Nanobody edits against a YXWGXW repeat-containing protein

The target is a YXWGXW repeat-containing protein from Chitinophagaceae.

Target sequence: MKQWINAAWMACLLCLFMSFADAQRIRVKVRPVRPTVVVKQTPSPGVGHVWIDEDWEPRGQAYGWKGGYWATPPRKGAIYVKGHWAKTRYGWEWVPGHWR

Starting nanobody: QVQLVESGGGSVQAGGSLRLSCAASGRTASELAMAWFRQAPGKERENVAVINPNGQATYYAESVKGRFTISRDNAKNTVYLQMNSLKPEDTAVYYCAADRFLGADFTSPSYYQYWGQGTQVTVSS

Every structure and binding outcome here is a prediction drawn from a modeled interface, not a measurement.

Round 1 edits the starting binder with Ala57Val in CDR2 and Tyr111Pro in CDR3, and the pair underperforms in silico. Beforehand, Ala57 rests against target Val37 and Val39, while Tyr111 lies against target Arg59 and hydrogen-bonds to it through its backbone. The variant cannot be placed reliably. Valine may crowd its site, or proline may distort the loop. The starting design remains the current lead.

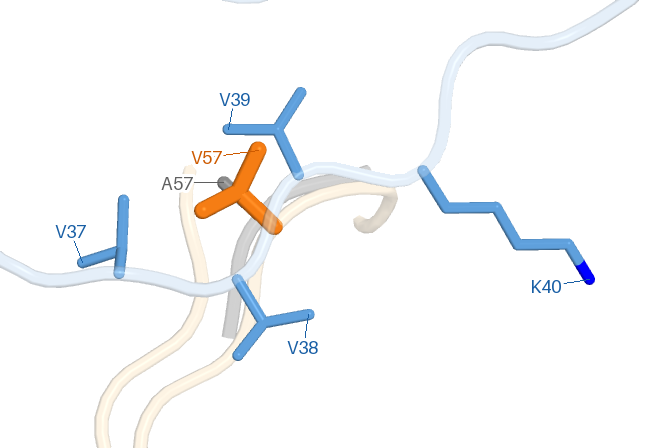
Ala57Val is overlaid on the earlier pose, with the old side chain gray, the new one orange and target Val37 to Lys40 blue. Here and below, any dashes link polar atoms that lie close in one sampled model; the discussion ignores those that don't recur across predictions.

Round 2 combines Thr58Val in CDR2 with Leu102Met in CDR3 and is predicted to weaken binding. Thr58 and Leu102 form backbone-to-backbone hydrogen bonds with target Val38 and Trp65, respectively, and the leucine also touches target Pro35 and Trp65. Both replacements could in principle keep those bonds, yet no dependable pose emerges, so the cause is unclear.

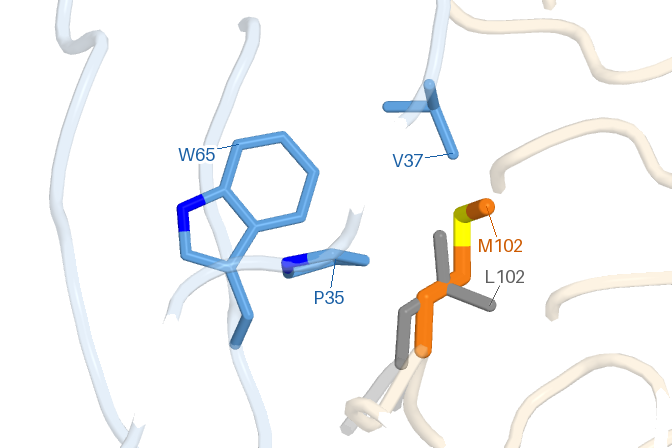
Leu102Met is shown with target Pro35, Val37 and Trp65.

Round 3 makes Asn54Ser in CDR2, which is predicted to strengthen binding greatly. Serine keeps the hydrogen bond to the backbone of target Gly68 and adds contact with target Tyr69. Nearby, binder Asn52 gains hydrogen bonds to the target backbone at Gly67 and Gly68, and binder Ala57 reaches target Trp65. Glycines leave their backbone accessible, and a small, neutral hydrogen-bonding side chain probably lets CDR2 settle closer to them. This variant becomes the current lead.

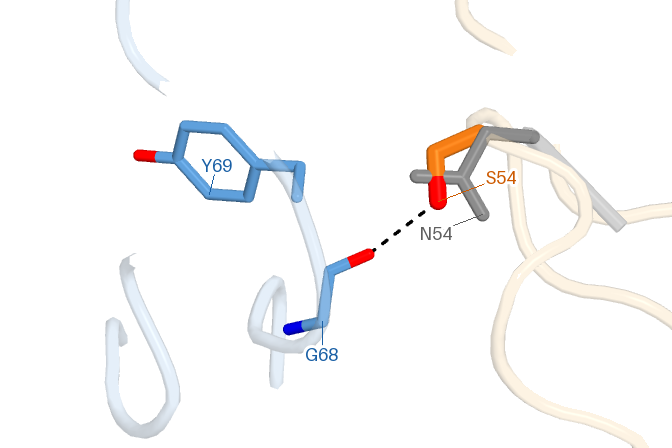
Asn54Ser is shown with target Gly68 and Tyr69.

Round 4 brings Phe101Gly and Tyr111Phe into CDR3, and the predicted effect is positive. Phe101 lies across target Glu57, Arg59, Gly64 and Lys66, whereas glycine makes a backbone hydrogen bond to that glutamate. Phe111 keeps the tyrosine's contacts, suggesting that the hydroxyl is dispensable. Binder Asp99 now presses against target Arg59, while binder Leu102 loses its packing against target Trp65. Glycine's flexibility may help the loop fit, but neither edit is tested alone. Both carry forward.

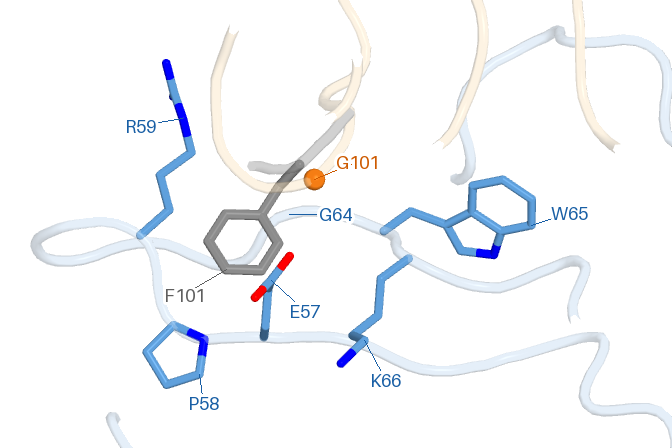
Phe101Gly is shown with target Glu57 to Arg59 and Gly64 to Lys66.

Round 5 pairs Gln56Arg in CDR2 with Gly103Glu in CDR3 and is computed to be strongly unfavorable. In the current lead, Gln56 pairs backbones with target Lys40, hydrogen-bonds to target Thr42 and leans on target Trp51. Gly103 only grazes target Pro35. The variant finds no reliable placement, perhaps because larger, charged side chains fit poorly at one or both sites.

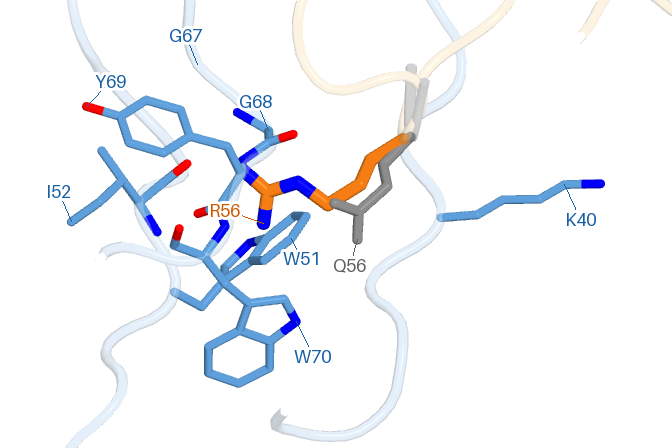
Gln56Arg is overlaid on the earlier pose near target Lys40, Trp51, Ile52 and Gly67 to Trp70.

In round 6, Glu31Tyr in CDR1 and Leu102Phe together underperform in silico by a wide margin. Glu31 only brushes target Glu57, but Leu102 sits against target Pro35 and pairs backbones with target Trp65. A rigid ring might disturb that pairing, although the new complex is too uncertain to assign blame.

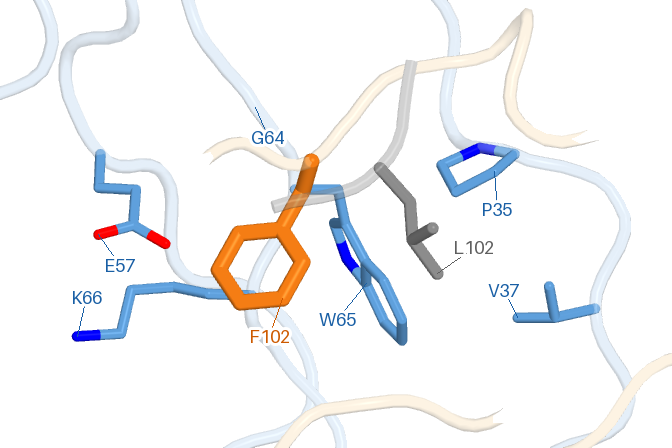
Leu102Phe is overlaid on the earlier pose near target Pro35, Val37, Glu57 and Gly64 to Lys66.

Round 7 tries Ala57Leu with the CDR3 edit Arg100Lys, and the predicted effect is strongly negative. Ala57 nestles among target Val37, Val39 and Trp65. Arg100 makes a salt bridge with target Glu57 and a backbone hydrogen bond to target Arg59. No trustworthy pose results. Since lysine keeps the charge, crowding by leucine is plausible and would fit round 1, though neither round isolates position 57.

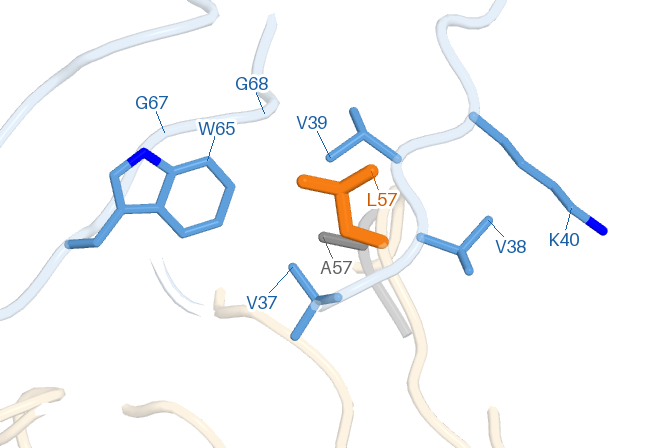
Ala57Leu is overlaid on the earlier pose near target Val37 to Lys40, Trp65, Gly67 and Gly68.

Round 8 introduces Asp99Thr and Ala104Gln in CDR3, which are predicted to weaken binding sharply. Asp99 forms a salt bridge with target Arg59, while Ala104 has only glancing contact with target Val33. The new contacts are uncertain, but neutral threonine cannot replace that charge pairing, which may account for the decline.

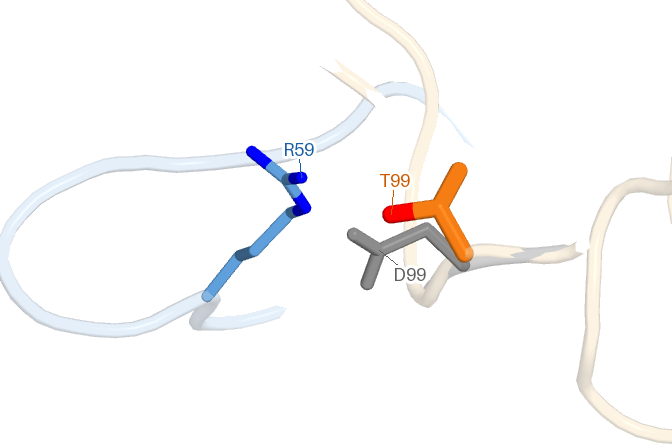
Asp99Thr is overlaid on the earlier pose beside target Arg59.

Round 9, with Leu102Tyr and Phe111Gly, is computed to be highly unfavorable. Tyr102 keeps the leucine's contacts and adds packing against target Val37 and Trp65. Gly111 retains the backbone hydrogen bond to target Arg59 but has no side chain to lay against it. Binder Asp105 gains a salt bridge to that arginine, and binder Phe106 loses contact with target Thr36. Added contacts need not mean a better design: the lost packing may outweigh them, or the tyrosine may strain the loop.

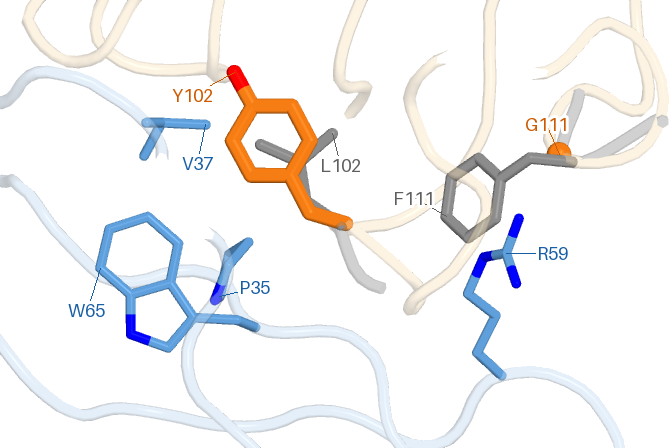
Leu102Tyr and Phe111Gly are shown with target Pro35, Val37, Arg59 and Trp65.

Round 10 makes Glu31Lys and Asn52Tyr, with a large negative predicted effect. Glu31 is peripheral, whereas Asn52 ties CDR2 to the target backbone at Gly67 and Gly68. The variant has no convincing pose. A bulky tyrosine probably cannot reproduce the compact amide's hydrogen bonds, though the charge reversal at binder position 31 could also contribute.

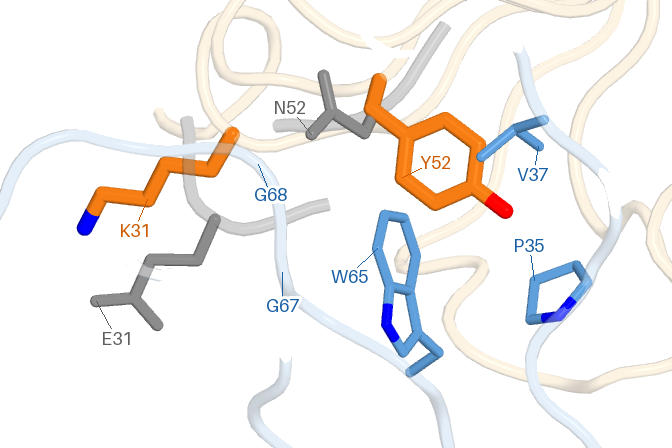
Asn52Tyr and Glu31Lys are shown with target Pro35, Val37, Trp65, Gly67 and Gly68.

Round 11 changes two CDR3 neighbors through Phe111Met and Tyr112Ala, and it heavily underperforms the current lead in silico. Phe111 lies against target Arg59, while Tyr112 has no consistent target contact. The variant's placement is unresolved. Methionine may be a poorer partner for the arginine, or the tyrosine may support the loop from within the binder.

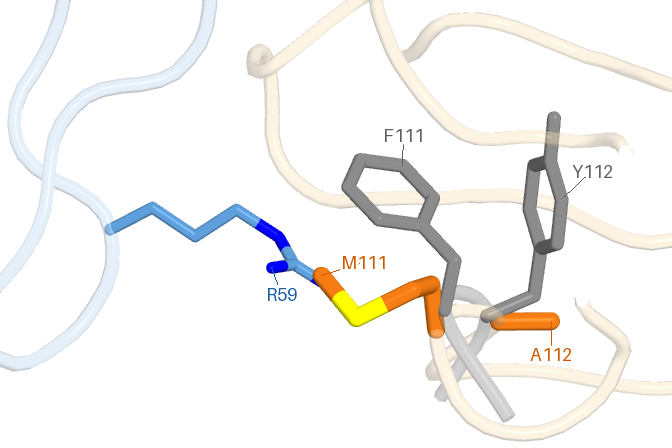
Phe111Met and Tyr112Ala are overlaid on the earlier pose beside target Arg59.

Round 12 joins Tyr59Phe in CDR2 to Tyr112Val and is computed to be unfavorable. Either ring at binder position 59 just skims target Thr36 and Val37, and position 112 still makes no lasting contact. Binder Leu102 regains packing against target Trp65, while binder Phe106 loses target Thr36. The edited residues' own contacts do not explain the result.

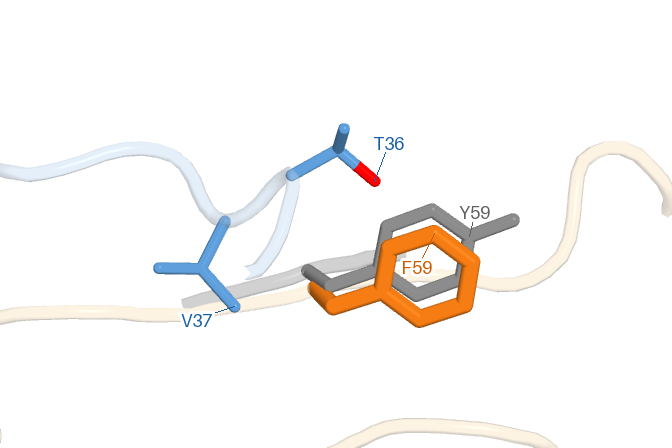
Tyr59Phe is shown with target Thr36 and Val37.

Round 13 applies Arg100His and Phe111Gln, and the variant outperforms the current lead in silico. His100 stays against target Glu57 but gives up the salt bridge, along with the backbone hydrogen bond to target Arg59. Gln111 preserves the phenylalanine's contacts with that arginine and adds a side-chain hydrogen bond. An amide oxygen suits arginine's hydrogen-bond donors and may offset the losses, but the edits cannot be credited separately. Both enter the current lead.

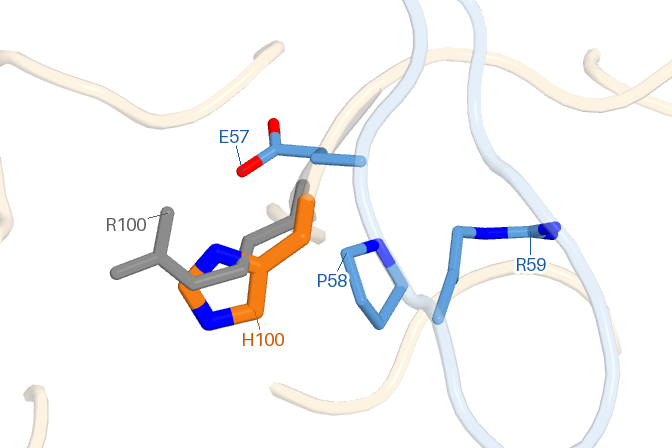
Arg100His is shown with target Glu57, Pro58 and Arg59.

In round 14, Asp99Ser and Gly101Pro are predicted to weaken binding greatly. Serine removes the charge that pairs with target Arg59. Proline restricts the backbone and lacks an amide hydrogen, so it may break the glycine's hydrogen bond to target Glu57. With no reliable model of the complex, either explanation remains possible.

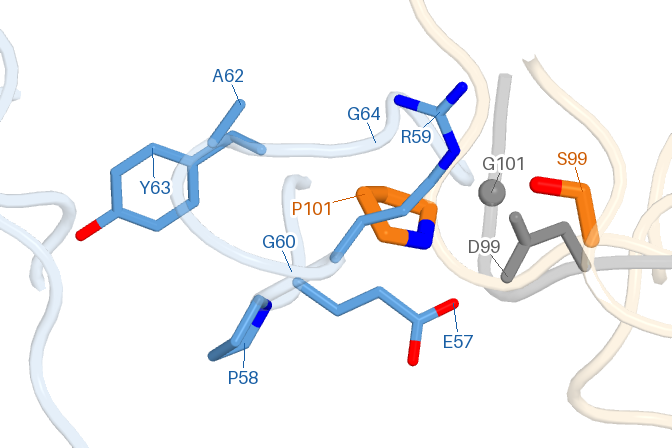
Gly101Pro and Asp99Ser are overlaid on the earlier pose near target Glu57 to Gly60 and Ala62 to Gly64.

Round 15 tests Ser54Asp with Asp99Gly, and the predicted effect is strongly negative. Ser54 hydrogen-bonds to the backbone of target Gly68, and a charged aspartate cannot donate a hydrogen bond as serine can. Glycine, meanwhile, removes the salt bridge to target Arg59. Either change could explain why no credible pose is found.

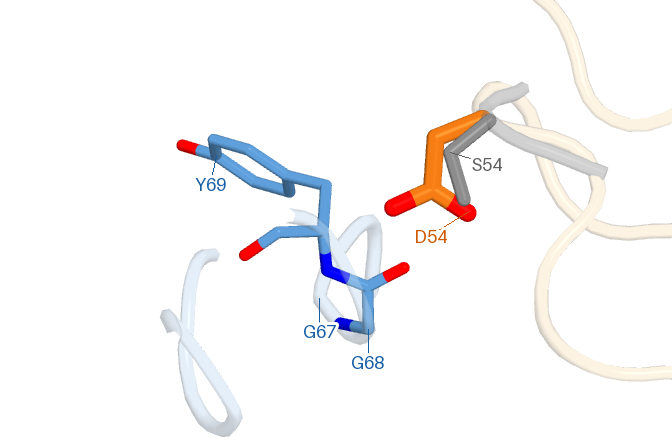
Ser54Asp is overlaid on the earlier pose beside target Gly67, Gly68 and Tyr69.

Round 16 makes Ser54Ile alone, which is computed to be highly unfavorable. Isoleucine still touches target Tyr69 but loses the hydrogen bond to target Gly68. Taken with asparagine and aspartate, this suggests that the site favors a side chain that is small, uncharged and able to hydrogen-bond. The current lead keeps its serine.

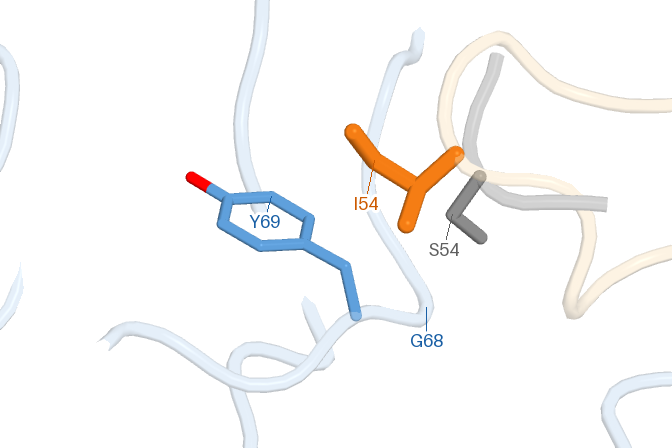
Ser54Ile is shown with target Gly68 and Tyr69.

The best design overall comes from round 13. It differs from the start by Asn54Ser, Arg100His, Phe101Gly and Tyr111Gln, and far outperforms it in silico.

Final nanobody: QVQLVESGGGSVQAGGSLRLSCAASGRTASELAMAWFRQAPGKERENVAVINPSGQATYYAESVKGRFTISRDNAKNTVYLQMNSLKPEDTAVYYCAADHGLGADFTSPSQYQYWGQGTQVTVSS

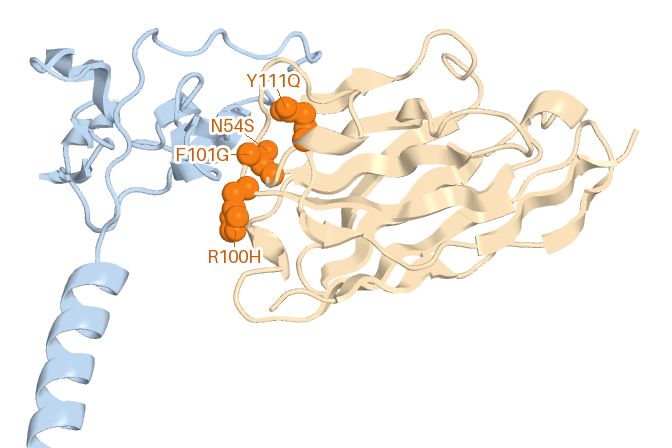
The whole final complex shows the target in pale blue and the binder in pale orange, with side chains that differ from the start as orange spheres.

Against this target, the predictions favor a binder that meets exposed backbone closely. Binder Gln56, Thr58 and Leu102 pair backbones with target Lys40, Val38 and Trp65, while compact polar residues, Asn52 and Ser54, hydrogen-bond to target Gly67 and Gly68. Serine at 54 has the clearest support, since only that position is edited alone. Binder Ala57, Leu102 and Phe106 cover the nonpolar surface around target Pro35, Val37, Val39 and Trp65.

Around target Glu57 and Arg59, the favored binder has an acidic Asp99, a flexible Gly101, and His100 together with a Gln111 that both packs and hydrogen-bonds. The predictions discourage a bulky nonpolar residue at binder position 54. More tentatively, because the evidence comes from paired edits, they discourage extra bulk at 52 or 57, aromatic rings at 102, new charges at 54, 56 or 103, proline at 101 or 111, glycine or methionine at 111, and the loss of Asp99 or Tyr112.